# Which replacements suit a nanobody against Nodulation protein N?

The target, Nodulation protein N from Pseudomonadota (possibly one domain of it): MAEKVLPAIQGQTSSVNYGLNNLRFLTPVSSGSRVRGYFSLKSIIEKAMNQCRLTLDVSIEIENQAKPALVTEWLILINL

The starting nanobody: QVQLQESGGGLVQAGGSLRLSCAASGRTSSIALSGWFRQAPGKEREFVAAIDWNGRNTNYADSVKGRFTISRDNAKNTVYLQMNSLKPEDTAVYYCAALTMSISTGPKVYWGQGTQVTVSS

The site lies mostly on the target's strands. At the start, the binder's CDR1 and CDR2 loops meet the stretch from target Tyr38 to Ile44. CDR3 covers target Trp74, Ile76 and Ile78, and binder Val109 and Trp111 form backbone hydrogen bonds with target Ser14 and Gln12.

All structures here, and all gains or losses in binding, are computed rather than measured. Numbering is sequential along each chain, not by an antibody scheme. Every replacement is in the binder, and each mutant is built on and compared with the running best.

## 1. What comes of Leu33 to Val, Ile103 to Leu and Val109 to Phe?

Leu33 in CDR1 rests on target Leu41 and Leu54. In CDR3, Ile103 grazes target Val35, while Val109 touches target Ile78 and pairs with target Ser14.

Prediction: The mutant ranks better and becomes the running best. Val33 keeps only target Leu41, Leu103 reaches target Ile60, and Phe109 retains its contacts while also lying against target Ser14. Fuller hydrophobic packing by CDR3 may help, but no replacement can be credited alone.

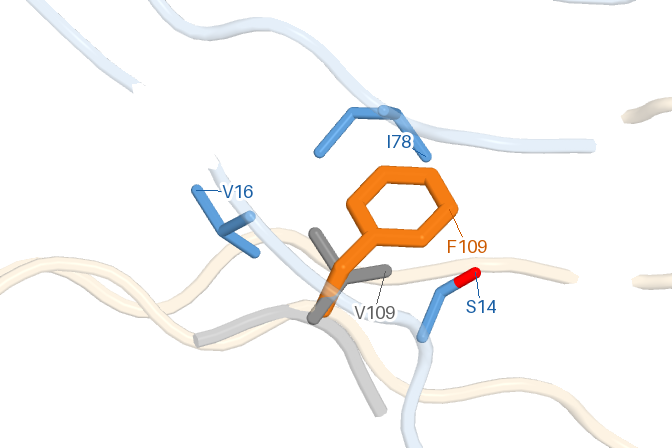
Val109 to Phe beside target Ser14, Val16 and Ile78, with the old side chain gray, the new one orange and target residues blue. The close-ups each come from a single predicted structure, whose polar contacts are dashed; some don't hold up in repeat predictions, and the text doesn't count them.

## 2. How do Asp52 to Ser, Lys108 to Asn and Tyr110 to Ala fare?

Asp52 in CDR2 sits against target Leu41. In CDR3, Lys108 skims target Val16 and Tyr110 touches target Thr13.

Prediction: This combination ranks far worse. No reliable bound arrangement emerges, so contacts cannot show which replacement is responsible.

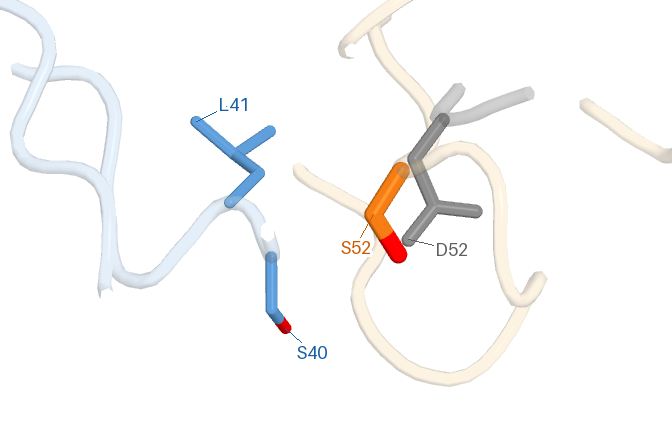
Asp52 to Ser, with target Ser40 and Leu41.

## 3. What does Ala32 to Val do?

Ala32 in CDR1 only brushes target Leu56.

Prediction: The ranking is about the same. Val32 meets target Phe39, but other contacts go, including binder Leu103 on target Ile60, perhaps cancelling any gain.

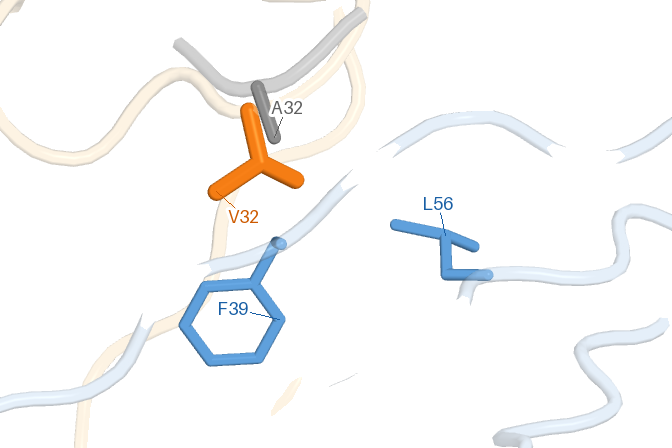
Ala32 to Val, with target Phe39 and Leu56.

## 4. What about Trp53 to Leu?

Trp53 in CDR2 hydrogen-bonds to the backbone of target Phe39.

Prediction: The mutant ranks about level with the running best. Leu53 has no lasting target contact, suggesting that the tryptophan's bond contributes little.

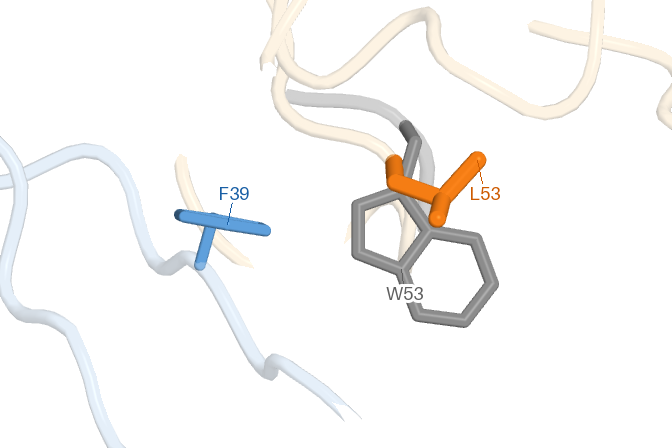
Trp53 to Leu, with target Phe39.

## 5. What follows from Ala50 to Ile, Asn59 to Phe and Phe109 to His?

In CDR2, Ala50 and Asn59 lightly touch target Leu41 and Ile44, and Asn59 also grazes target Ser43. Phe109 lies on target Ser14 and Ile78.

Prediction: The ranking hardly moves. Ile50 and Phe59 pack more fully along the target's Leu41 to Ile44 stretch. His109 trades the backbone pairing with target Ser14 for hydrogen bonds to target Ser15. The added contacts bring no net advantage.

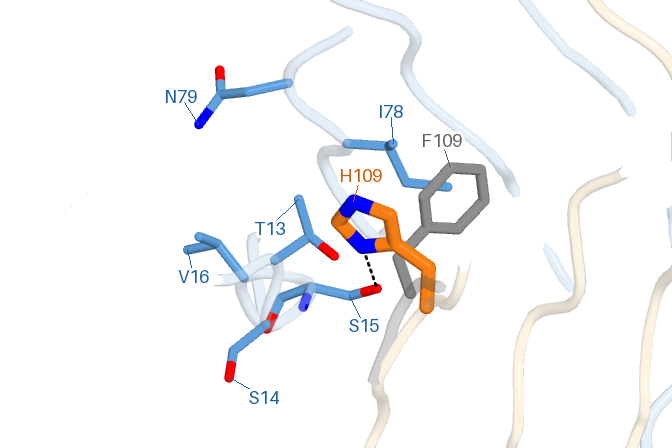
Phe109 to His, with target Thr13, Ser14, Ser15 and Ile78.

## 6. How do Ile51 to Met, Pro107 to Met and Phe109 to Ser compare?

Ile51 in CDR2 has no consistent target contact. Pro107 in CDR3 rests on target Val16, Tyr18 and Trp74, and Phe109 on target Ser14 and Ile78.

Prediction: Together they rank far worse, with no dependable placement on the target. Losing proline's rigidity and phenylalanine's hydrophobic surface could unsettle CDR3, though the individual effects are unknown.

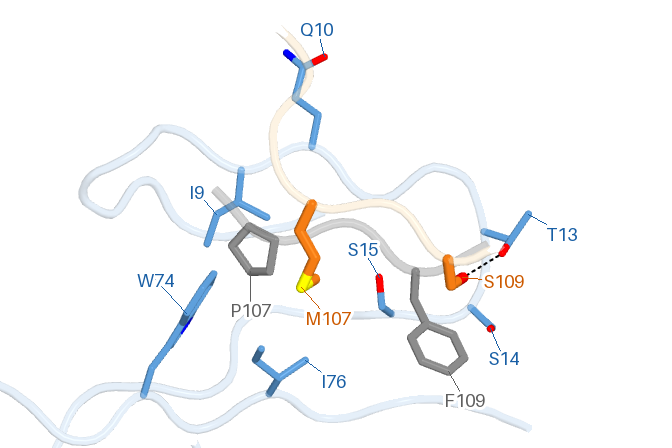
Pro107 to Met and Phe109 to Ser, with target Thr13, Ser14, Trp74 and Ile76.

## 7. What happens with Ala32 to Val, Ser34 to Thr and Thr100 to Ser?

Ala32 skims target Leu56. Neither Ser34 in CDR1 nor Thr100 in CDR3 steadily touches the target.

Prediction: The mutant ranks about the same. Val32 again gains target Phe39 while binder Leu103 loses target Ile60. The other two replacements, both conservative, make no stable contact.

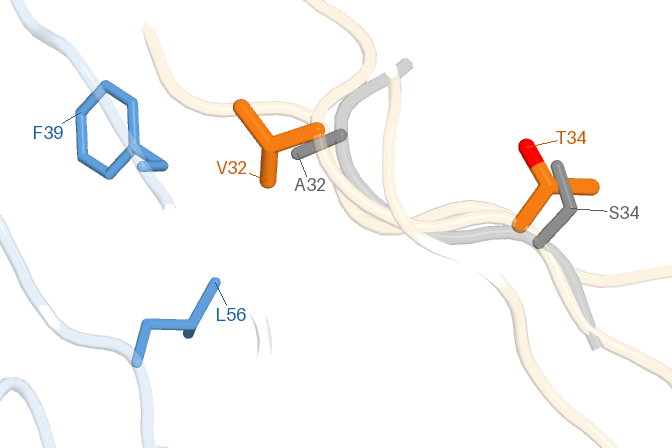
Ala32 to Val and Ser34 to Thr, with target Phe39 and Leu56.

## 8. What does Asp52 to Ser do alone?

Asp52 lies against target Leu41.

Prediction: It ranks worse. Ser52 hydrogen-bonds to that residue's backbone, while binder Trp53 loses its bond to target Phe39. Aspartate's shape or charge may support CDR2 better, and its loss may account for part of mutant 2's fall.

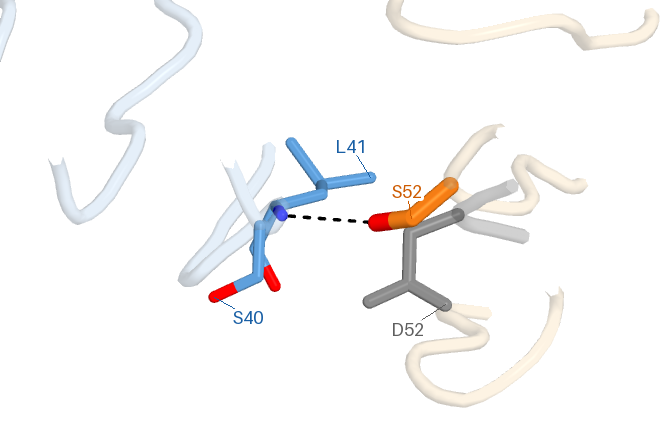
Asp52 to Ser, with target Ser40 and Leu41.

## 9. What comes of Gly55 to Leu?

Gly55 in CDR2 makes no regular contact with the target.

Prediction: This one ranks better and is carried forward. Leu55 and binder Asp52 now both rest on target Ser40. Binder Asn54 hydrogen-bonds to that serine and binder Asn57 to the backbone of target Leu41, while the Trp53 bond disappears. The leucine probably adds surface and helps seat the loop against the strand.

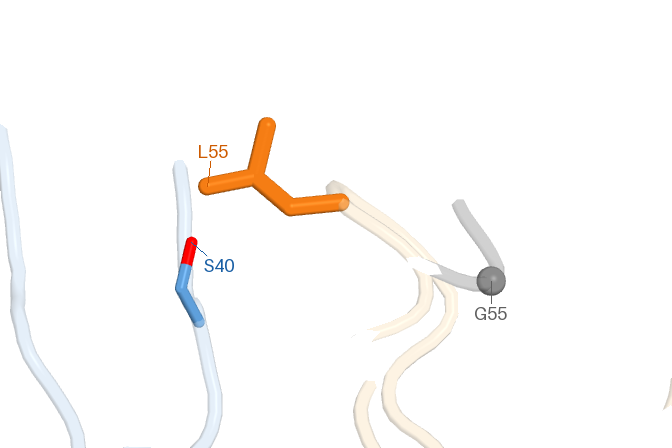
Gly55 to Leu beside target Ser40, with the old binder laid onto the new pose.

## 10. How does Leu99 to Asp fare?

Leu99 in CDR3 sits on target Leu56 and Ile76.

Prediction: The mutant ranks far worse. Asp99 touches target Leu54 instead, and binder Asn54 loses its bond to target Ser40. Burying a charge among hydrophobic side chains is the likely cost.

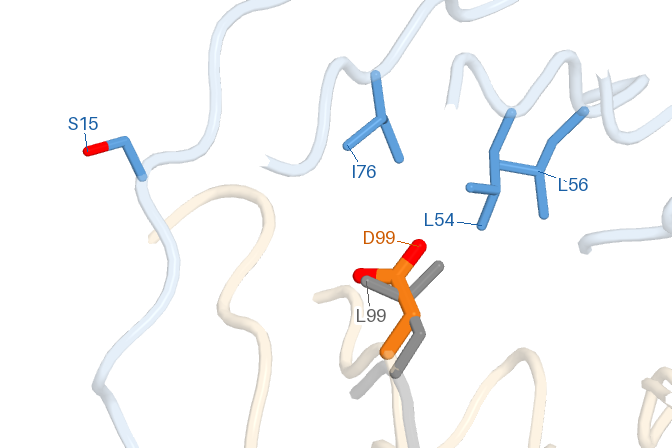
Leu99 to Asp, with target Leu54, Leu56 and Ile76.

## 11. What about Tyr110 to Leu?

Tyr110 now only grazes target Gln12.

Prediction: There is little change in rank. Leu110 brushes target Gln12 and Thr13, and binder Leu103 leaves target Ile60. The aromatic ring appears dispensable here.

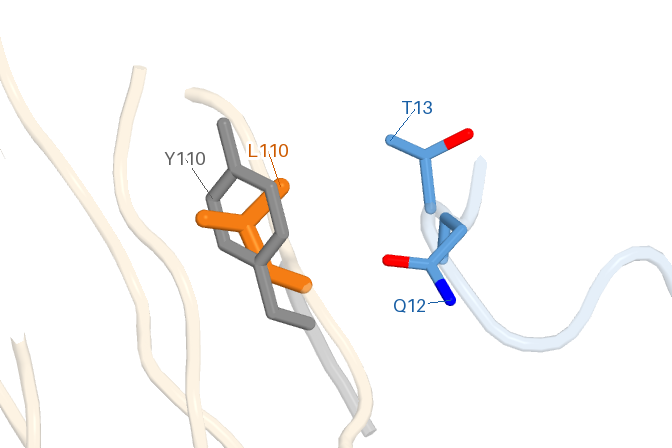
Tyr110 to Leu, with target Gln12 and Thr13.

## 12. What does Asp52 to Glu do?

Asp52 nestles against target Ser40 and Leu41, hydrogen-bonding to the latter's backbone.

Prediction: Glutamate ranks far worse. It keeps those contacts and adds a bond to target Ser40, but binder Asn54 and Asn57 lose their bonds to the strand. With serine also unfavorable, charge alone seems insufficient: aspartate's length probably suits this network.

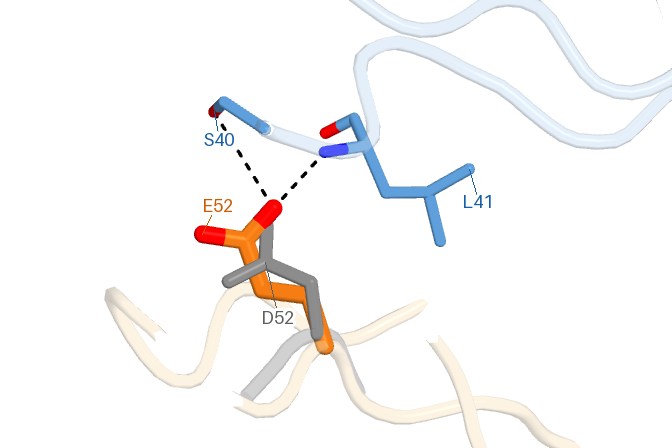
Asp52 to Glu, with target Ser40 and Leu41.

## 13. What follows from Asn54 to Gln, Leu99 to Phe and Leu103 to Tyr?

Asn54 hydrogen-bonds to target Ser40. Leu99 contacts target Leu56 and Ile76, and Leu103 target Ile60.

Prediction: The trio ranks worse. Gln54 shifts to target Tyr38 and the backbone of Phe39. Phe99 adds target Leu54, but binder Met101 loses target Ile76 and Tyr103 finds no steady partner. Larger side chains may disturb the fit, though none is tested alone.

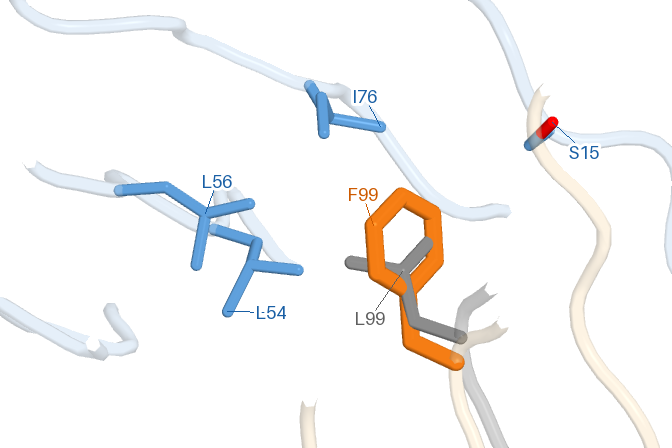
Leu99 to Phe, with target Leu54, Leu56 and Ile76.

## 14. How do Ala32 to Val, Ser34 to Thr and Asn54 to Val compare?

Ala32 skims target Phe39, Ser34 has no steady partner, and Asn54 bonds to target Ser40.

Prediction: The mutant ranks worse. Val32 settles on target Phe39, which Val54 only grazes, and binder Leu103 loses target Ile60. Valine's side chain cannot hydrogen-bond, making position 54 the likeliest cause, since the other replacements were tolerated in an earlier background.

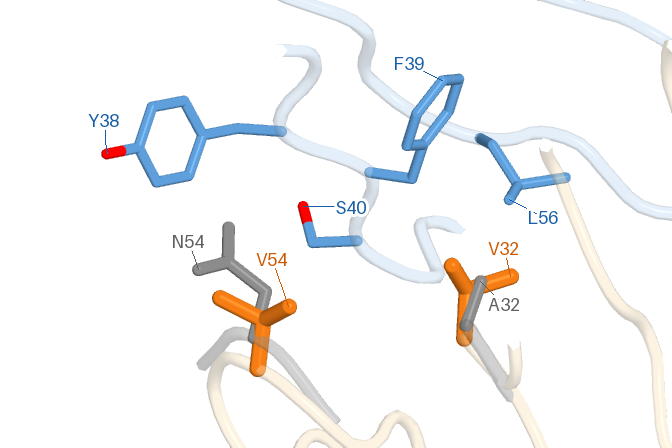
Asn54 to Val and Ala32 to Val, with target Tyr38, Phe39, Ser40 and Leu56.

## 15. What happens with Ala50 to Lys, Phe109 to Met and Tyr110 to Pro?

Ala50 brushes target Leu41 and Ile44, Phe109 rests on target Ile78, and Tyr110 grazes target Gln12.

Prediction: This set ranks far worse and yields no trustworthy complex. Lysine brings charge near hydrophobic residues, and proline could distort the binder strand that pairs with the target. Either might contribute.

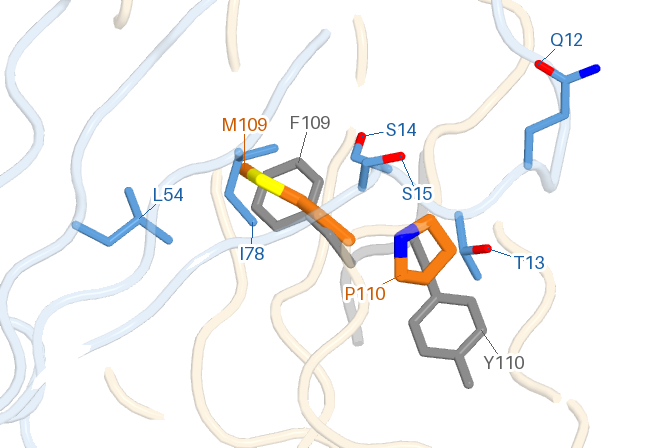
Phe109 to Met and Tyr110 to Pro, with target Gln12, Thr13, Ser14 and Ile78.

## 16. What comes of Leu55 to Ile, Pro107 to Tyr and Phe109 to Trp?

Leu55 lies on target Ser40, Pro107 on target Ile76, and Phe109 on target Ile78.

Prediction: The result ranks worse, and the binder shifts. Ile55 keeps its contact, Tyr107 hydrogen-bonds to the backbone of target Val16 and Asn17, and Trp109 to target Ser15. However, binder Phe47, Asn54 and Met101 lose interactions with target Glu46, Ser40 and Ile76, respectively. The larger rings may gain local contacts at the expense of overall fit.

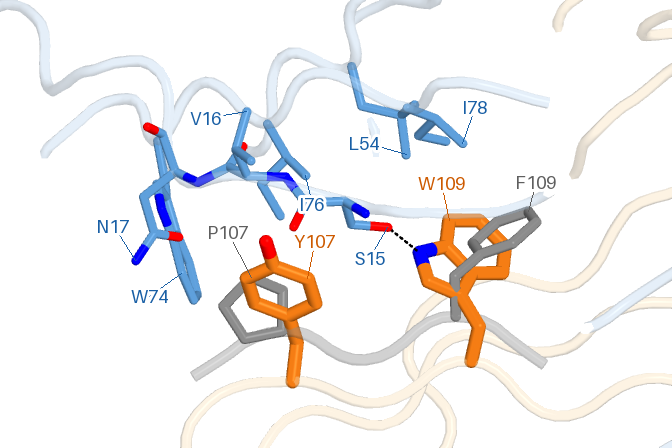
Pro107 to Tyr and Phe109 to Trp, with target Ser15, Val16, Asn17, Ile76 and Ile78.

## 17. What does Ser34 to Thr do alone?

Ser34 makes no lasting contact with the target.

Prediction: The ranking stays about level. Thr34 makes none either, so its extra methyl group seems to matter little.

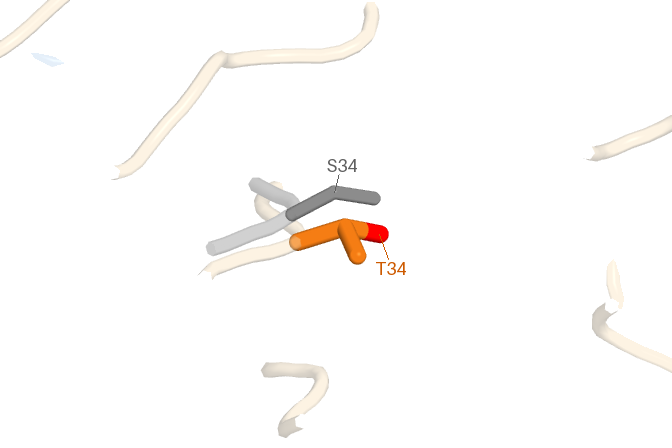
Ser34 to Thr, with no target residue close enough to be drawn.

## 18. How does Gly106 to Glu fare?

Gly106 in CDR3 has no steady target partner.

Prediction: The mutant ranks better and becomes the running best. Glu106 has no steady partner either, but binder Leu103 gains target Arg36 and Gly37. Replacing flexible glycine may favor a useful loop shape, though the contacts do not establish the cause.

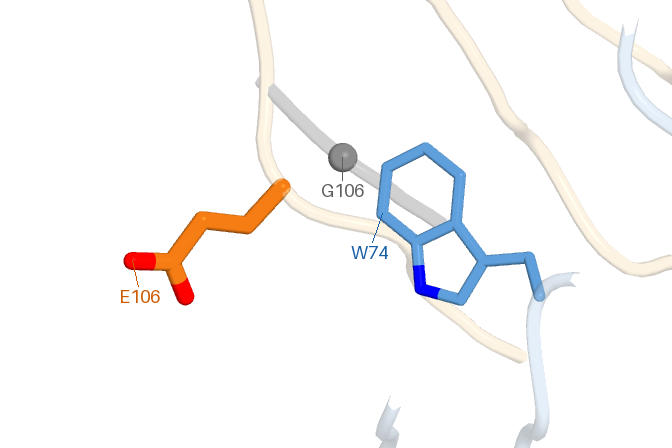
Gly106 to Glu, with target Trp74.

## What does this target want from a binder?

The overall best is mutant 18, carrying Leu33 to Val, Gly55 to Leu, Ile103 to Leu, Gly106 to Glu and Val109 to Phe. It ranks far better than the start, with moderate confidence in its predicted interface.

Its sequence: QVQLQESGGGLVQAGGSLRLSCAASGRTSSIAVSGWFRQAPGKEREFVAAIDWNLRNTNYADSVKGRFTISRDNAKNTVYLQMNSLKPEDTAVYYCAALTMSLSTEPKFYWGQGTQVTVSS

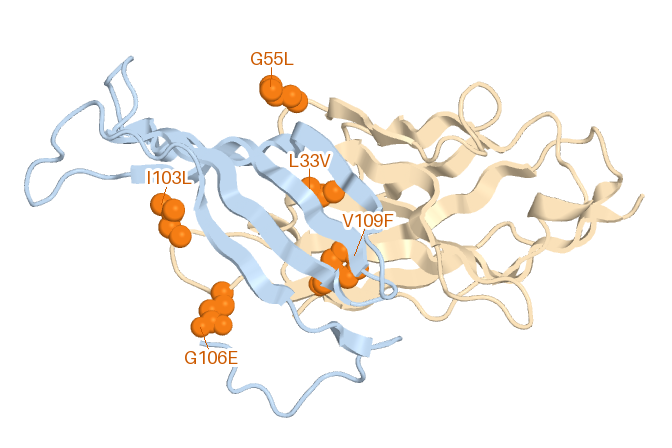
The whole final complex, with the target pale blue, the binder pale orange and side chains that differ from the start as orange spheres.

The predictions favor hydrophobic CDR3 side chains on the target's strands: Leu99 and Met101 against target Leu56 and Ile76, Pro107 against target Trp74, Leu103 near target Ile60, and Phe109 on target Ile78. Binder Phe109 and Trp111 also pair through their backbones with target Ser14 and Gln12.

Around target Ser40 and Leu41, they favor short polar CDR2 side chains, Asp52, Asn54 and Asn57, alongside Leu55. Glutamate is preferred to glycine at binder position 106, apparently indirectly. Binder positions 32, 34, 53 and 110 tolerate the single replacements tried.

They disfavor aspartate at binder position 99 and either serine or glutamate at 52. Replacing Asn54 or Pro107, or putting proline at 110, looks risky, but only from combined replacements. Extra contacts offer little predicted benefit when they displace those already holding the interface together.